The target is a chain of RNA polymerase from Paenibacillus, possibly a single domain of it. Its binding site is mostly helical, with aromatic and aliphatic side chains lying among charged ones, and the binder is a miniprotein of 64 residues. All structures and binding outcomes described here are computed predictions, not measurements.

Target sequence: MTTITAVHQAQSGDKAAFIRLCRQIEPEMYGMARSMLHRDEDCADVMQEATLKAYRSIRSLRQPEYFKTWMLRIIINECRLLQRRQKNTVEAGEAVNQLPSPSSSAEYEKIELREAVEQLDEKLRAVVALHYFQDMPIRQIAELLGITETAVKSRLYRARKTLMQGM

Starting binder sequence: PSREERTKAGIEASIERILELVKDDPELTRRAKKFIQMIADNPKNLENALEHLEEFVEFVEAEQ

Predicted complex (target, then binder):
């Protein structure tokens, strides 16, 4: 069963085809949410809401081969909405778990690359995930995140520099 | 040579270039090898890997 065929089936109301599409890319969906959010329960909330929105709007997907990117856009938008709510709440209460975890000095010598990526600032972590793990070109990342291509390049440069220093 | 063979040769040339640029710094060599492995651990296709390695070559050159 091709992805194109499964998208057409989902657009025709086939719920099982839609579920199969989501399961195929679930690790990428969760990985994207996790790169933008810190708490697993927030990731689960975003996954559920994004899946519902995608089911309601899959008929608007004109090019079935772009299903994964289209879904990641919905995930990113849901993450941004959640972050906006949390920012408003944080303004009222400051002691929130948004502080970066301090690195133990005893562990600097053996930081795995995946752990180093997780310690990146959220904006740097997002562009690393999109560019290196999703193979997304810079222009597409810029459109997806609503920033300039220059800003994407700057974030990638800072991410590479941080990763080379902390590895 | 086929398109695939040219892409693979480009990947090899990029890796060699990166390692040549950092050869005098053992710690930078170790970190560069880990970054190369990150690119290799998530390949969608050879052309994407080549593009990421070429970007890394440019980064390493700029940091000299």
């Amino acid at each position: 069963m091709t992805t194109i065929t499964a998208v057409h089936q989902a657009q025709s109301g086939d719920k099982a085809a839609f579920i199969r599409l989501c399961r195929q890319i679930e690790p990428e969906m969760y990985g994207m949410a996790r790169s933008m959010l810190h708490r697993d329960e927030d990731c689960a909330d975003v996954m559920q809401e994004a899946t519902l929105k995608a089911y309601r709007s899959i008929r608007s997907l004109r090019q079935p081969e772009y299903f994964k990117t289209w879904m990641l856009r919905i995930i990113i938008n849901e993450c941004r909405l959640l972050q906006r709510r949390q920012k408003n709440t944080v303004e009222a209460g400051e002691a929130v778990n948004q502080l970066p975890s301090p690195s133990s000095s005893a562990e600097y010598e053996k930081i795995e690359l995946r752990e180093a990526v997780e310690q990146l600032d959220e904006k740097l972590r997002a562009v690393v995930a999109l560019h290196y793990f999703q193979d997304m070109p810079i222009r597409q990342i810029a459109e997806l995140l609503g920033i300039t291509e220059t800003a994407v390049k700057s974030r990638l440069y800072r991410a590479r520099k941080t990763l080379m220093q902390g590895m | 040579p086929s398109r695939e063979e040219r892409t693979k040769a480009g990947i090899e040339a990029s890796i060699e270039r990166i390692l040549e640029l950092v050869k005098d710094d053992p710690e930078l060599t170790r970190r560069a090898k880990k970054f190369i492995q990150m690119i290799a651990d998530n390949p969608k296709n050879l052309e994407n890997a080549l593009e990421h390695l070429e970007e890394f070559v440019e980064f390493v050159e700029a940091e000299q």

At the start, the binder's second helix lays F35 and M38 across a patch formed by target L113, Y132, F133, R160 and L163. Its third helix offers hydrogen bonds from H52, E55 and E63, while binder F56 and F59 rest against target M164. Each mutant is made from and compared with the working design, the best one found up to that point.

With the starting binder as the point of comparison, the predicted outcome for N42→F/H52→N is a loss. Position 42, in the second helix, touches target F133 with either side chain. Binder H52 hydrogen-bonds to the backbone of target H131 and to D135, whereas the shorter asparagine keeps only a contact with target Y132. The missing bonds are the likelier cause, although the two replacements are not separated here.

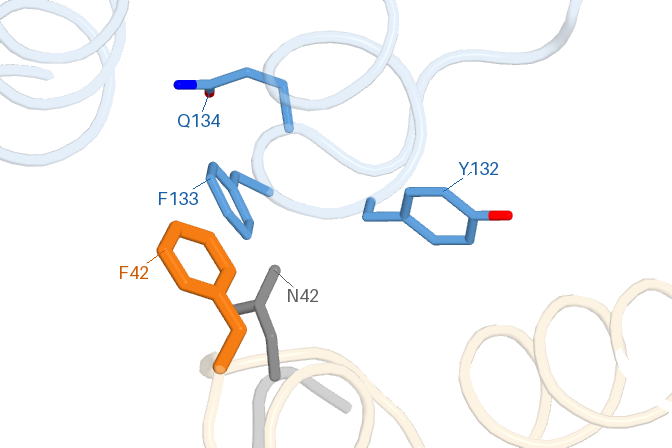
Binder N42→F beside target Y132, F133 and Q134, with the old side chain in gray, the new one in orange and target residues in blue. These views use one predicted model apiece and draw its polar contacts as dashes; some don't hold up in repeat predictions, and the text doesn't count them.

N42→Y may leave the binder about as potent as the working design. Tyrosine lies against target F133 just as asparagine does, so a large ring appears to add nothing useful at this position. The replacement is not kept.

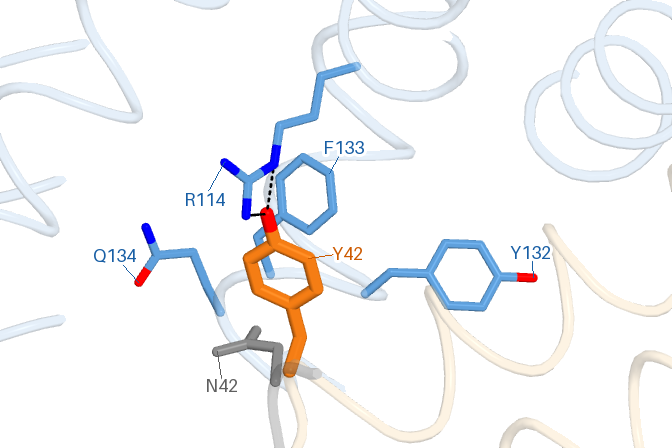
Binder N42→Y with target R114, Y132, F133 and Q134.

F35→V/N48→R is predicted to impair binding severely. Binder F35 normally sits against target Y132, R160 and L163, and N48, in the third helix, meets target D135. The mutant cannot be placed reliably on the target, so its contacts are unknown. Valine may be too small to fill the space left by the ring, but the arginine could share the blame.

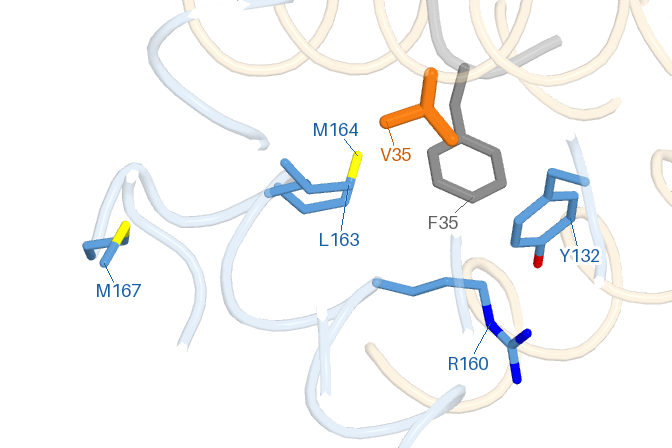
Binder F35→V among target Y132, R160, L163, M164 and M167.

As for R30→W/F35→W/H52→Y, the modelled binder holds the target more loosely. Tryptophan at 35 retains the old neighbours and adds target M164, and tyrosine at 52 preserves the hydrogen bonds to target H131 and D135. The clearest loss is at 30, in the second helix, where a bond to the backbone of target M167 gives way to glancing contact with E112 and M167. The contacts do not settle which replacement is responsible.

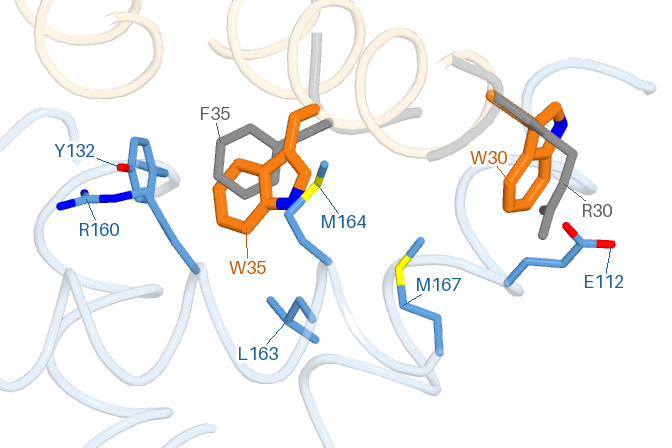
Binder F35→W and R30→W with target E112, Y132, R160, L163, M164 and M167.

With M38→F included, the binder is expected to outbind the working design. Phenylalanine meets the same target residues as methionine: L113, Y132 and F133. A rigid, flat ring plausibly fits this partly aromatic surface better than a flexible chain. Elsewhere, binder L28 and I39 lose touch with target M164 and Y132, respectively, and binder K44 is no longer near the like charge of target K68. F38 is carried forward.

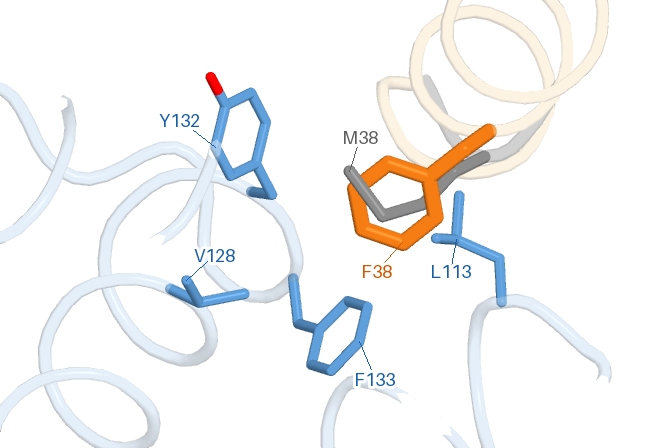
Binder M38→F beside target L113, V128, Y132 and F133.

Against this new working design, the computed outcome for N48→F is a loss. Both side chains lie against target D135, but in the working design the asparagine also hydrogen-bonds to it. A phenyl ring cannot offer the carboxylate that bond, which may explain the result.

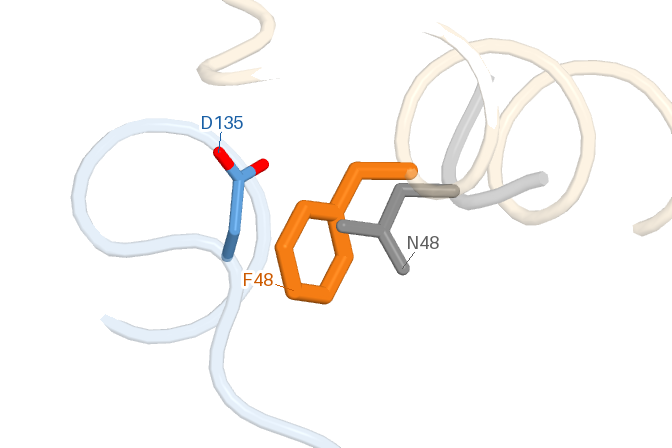
Binder N48→F next to target D135.

E27→L/R30→F/P43→S may make the binder more potent, according to the prediction. Binder E27 only grazes target M167, and R30 bonds to that residue's backbone, while neither new side chain finds a consistent partner. Position 43, in the loop after the second helix, brushes target D135 before and after, and neighbouring K44 gains contact with the same aspartate. Removing proline might let the loop settle, but the contacts do not really explain the gain. All three replacements enter the working design.

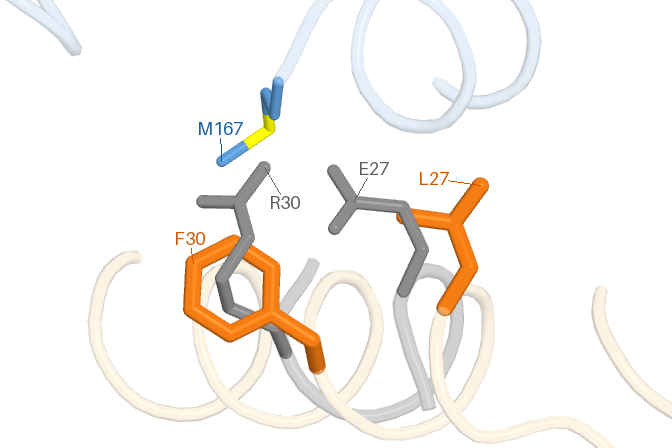
Binder R30→F and E27→L with target M167.

R31→W/F35→Q probably impairs binding, and by a wide margin in the calculation. Binder R31, in the second helix, lies along target M164 and Q165 and bonds to their backbone, while F35 now touches target Y132, R160 and M164. No dependable arrangement emerges for the mutant. Tryptophan cannot reproduce arginine's spread of hydrogen-bond donors, and glutamine brings a polar group to a largely nonpolar patch, so either could be at fault.

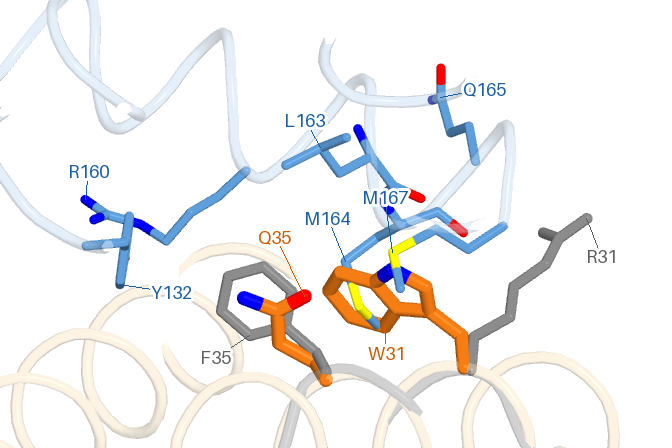
Binder R31→W and F35→Q, with the mutant laid onto the earlier design's pose, near target Y132, R160, M164 and Q165.

In the case of N42→T/N48→F, the binder is predicted to grip the target more tightly. Threonine keeps the contact with target F133 and adds a hydrogen bond to the backbone of Y132. Phenylalanine at 48 stays against target D135 without bonding to it. Binder K44 gains a bond to the backbone of target Q134 and binder E55 a salt bridge with target R160, which binder F35 no longer touches.

Since N48→F alone fares poorly in an earlier background, threonine is the more plausible source of the gain, though the pair may act together. Both are kept. In the resulting complex, binder L27 and F30 also have steady partners on another part of the target.

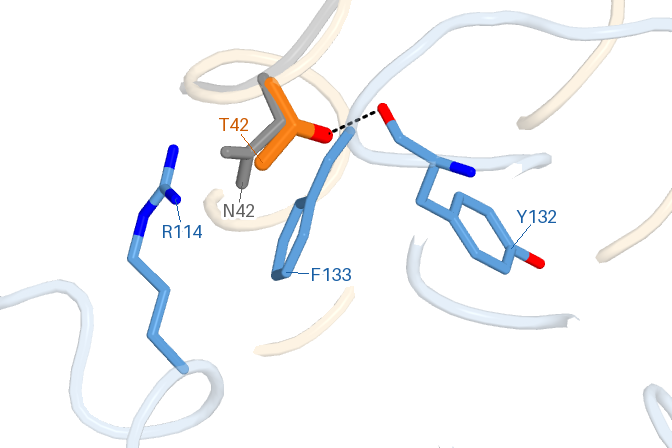
Binder N42→T, with the old binder laid onto the new pose, beside target R114, Y132 and F133.

For F30→W/T42→A/K44→T, the predicted result against the working design is a loss. Binder F30 rests on target G31 and M32, whereas tryptophan touches target M167 instead. Alanine at 42 has no hydroxyl to bond to the backbone of target Y132. In the loop, threonine at 44 bonds to target D135 but lacks lysine's link to the backbone of Q134. Each replacement gives something up, and any of them may contribute.

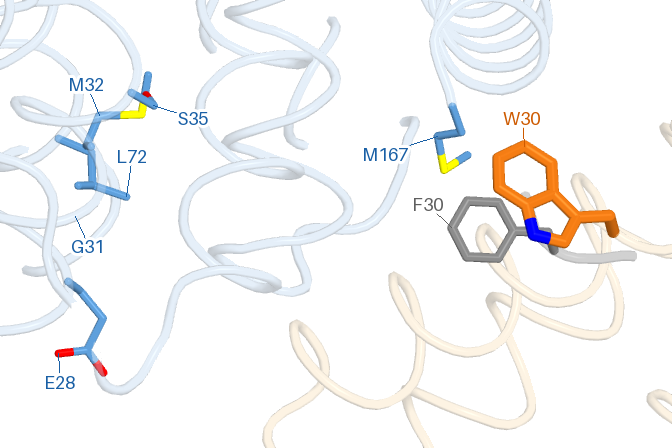
Binder F30→W with target E28, G31, M32, S35, L72 and M167.

L28→K/F35→M/F38→M may render the binder far less potent, as modelled. Binder position 28 only skims target M164 with either side chain. Methionine at 35 keeps target L163 but loses L113 and Y132, and methionine at 38 loses target V117. Exchanging both rings for flexible chains seems to thin the hydrophobic centre of the interface, although an effect of the lysine cannot be excluded.

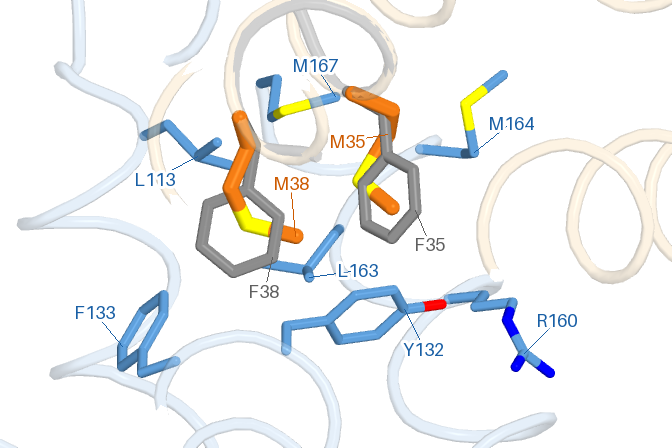
Binder F38→M and F35→M, with the old binder laid onto the new pose, among target L113, Y132, F133 and L163.

F35→Y/F38→Y/E63→F is expected to weaken binding greatly. The binder's F35 and F38 cover the patch around target L113 and Y132, and its E63 pairs with target Y157 and K161. The mutant has no trustworthy placement from which to read new contacts. Burying hydroxyl groups without partners would be costly, as would removing the glutamate's polar bonds, but both explanations remain inferences.

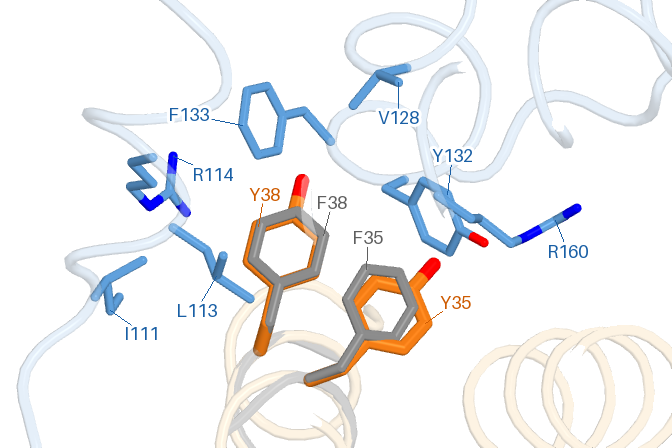
Binder F38→Y and F35→Y, with the mutant laid onto the earlier design's pose, near target L113, V128, Y132, F133 and R160.

Turning to L27→E, the computed hold on the target is looser. This second-helix leucine now nestles against target L72, R73 and I76, while the restored glutamate makes no lasting contact, even with an arginine in the patch. The single replacement suggests that nonpolar packing at 27 is useful in the present arrangement, and leucine stays.

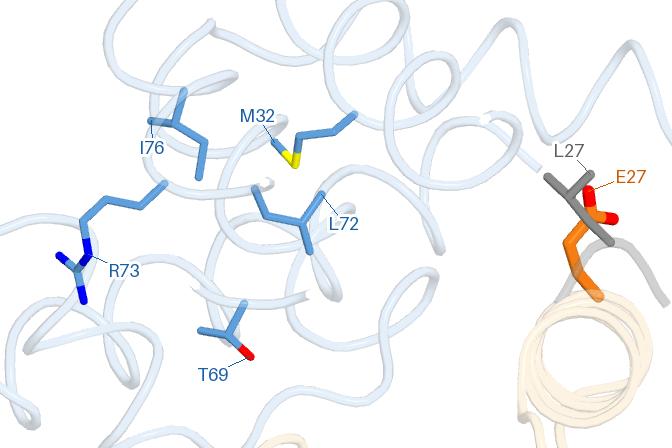
Binder L27→E beside target M32, T69, L72, R73 and I76.

As long as it carries E63→W, the binder is predicted to underperform the working design. Near the end of the third helix, glutamate hydrogen-bonds to target Y157 and forms a salt bridge with K161. Tryptophan leaves both and leans on target M164 and Q165. The new packing apparently fails to repay the lost polar pairing.

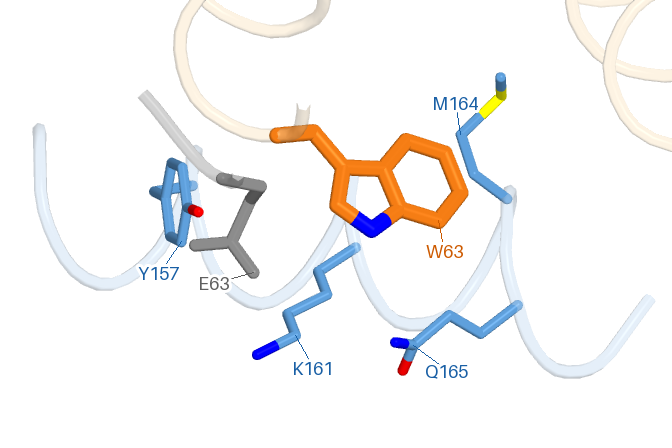
Binder E63→W with target Y157, K161, M164 and Q165.

Set beside the working design, F30→K comes out as a predicted loss. The phenyl ring covers target G31 and M32, where glycine's lack of a side chain probably lets it approach the helix closely. Lysine finds no stable partner, and a new contact between binder F35 and target M164 does not appear to compensate.

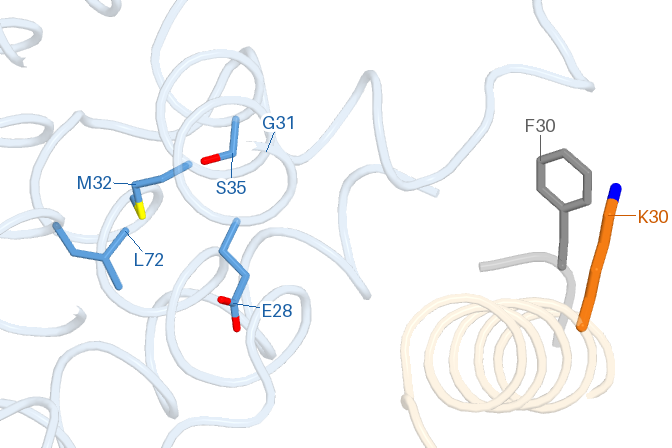
Binder F30→K near target E28, G31, M32, S35 and L72.

F30→K/Q37→M/T42→N may leave the binder much less potent, by the calculation. Lysine again abandons target G31 and M32, and methionine at 37, in the second helix, loses glutamine's faint contact with target E109. Asparagine at 42 bonds to target R114 in place of the Y132 backbone. Binder K44 gains a salt bridge with target E28, while binder E55 loses its bridge to target R160. The drop is larger than with F30→K alone, suggesting a further cost from one or both of the other replacements.

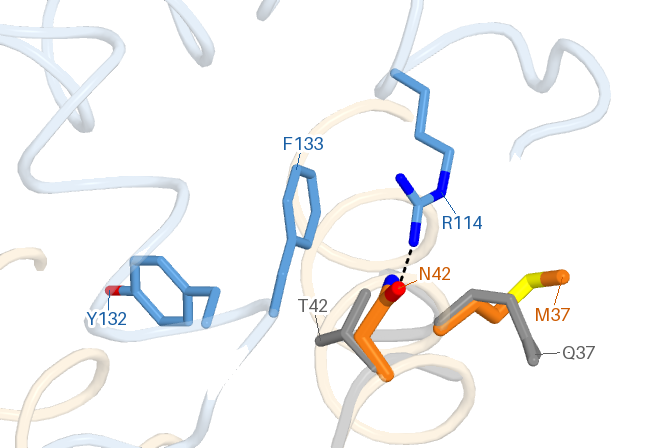
Binder T42→N and Q37→M, with the old binder laid onto the new pose, alongside target R114, Y132 and F133.

F38→I probably impairs binding, and the predicted effect is large. Phenylalanine spans target L113, V117, Y132 and F133, but the shorter, branched isoleucine reaches only L113. Binder I39 also parts from target Y132, and the salt bridge from binder E55 to target R160 disappears. Hydrophobicity alone thus seems insufficient at 38, where the ring's reach and shape may also help to seat the rest of the interface.

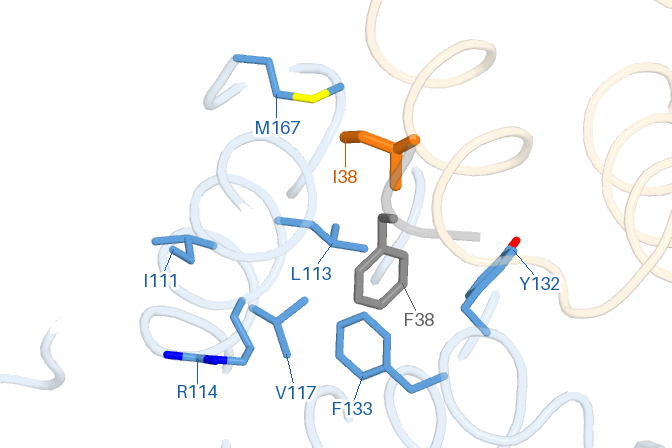
Binder F38→I among target L113, V117, Y132 and F133.

The best design overall carries E27→L/R30→F/M38→F/N42→T/P43→S/N48→F. It is predicted to bind far better than the starting binder, and its interface is modelled with confidence.

Final binder sequence: PSREERTKAGIEASIERILELVKDDPLLTFRAKKFIQFIADTSKNLEFALEHLEEFVEFVEAEQ

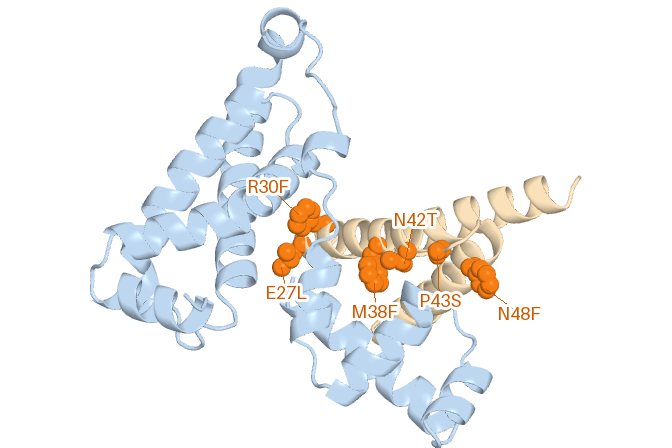
The whole final complex, with the target in pale blue, the binder in pale orange and side chains that differ from the start as orange spheres.

The predictions favour a binder that sets phenylalanines at 35 and 38 against the surface formed by target L113, V117, Y132, F133 and L163. The evidence is direct at 38, where the ring surpasses both methionine and isoleucine. It is indirect at 35, where every replacement fares worse but always in company. A second nonpolar region suits binder L27, against target L72, R73 and I76, and binder F30, against target G31 and M32.

Around these patches, the favoured side chains are polar and have specific partners. Binder R31, T42, K44 and H52 bond to the target's backbone, while binder E55 and E63 pair with target R160 and K161. Of these, only E63 is supported by a replacement made alone, and the retained S43 and F48 have no demonstrated benefit of their own. The predictions argue against glutamate at binder position 27, lysine at 30, giving up either central phenylalanine, and trading the salt bridge at 63 for a larger hydrophobic group.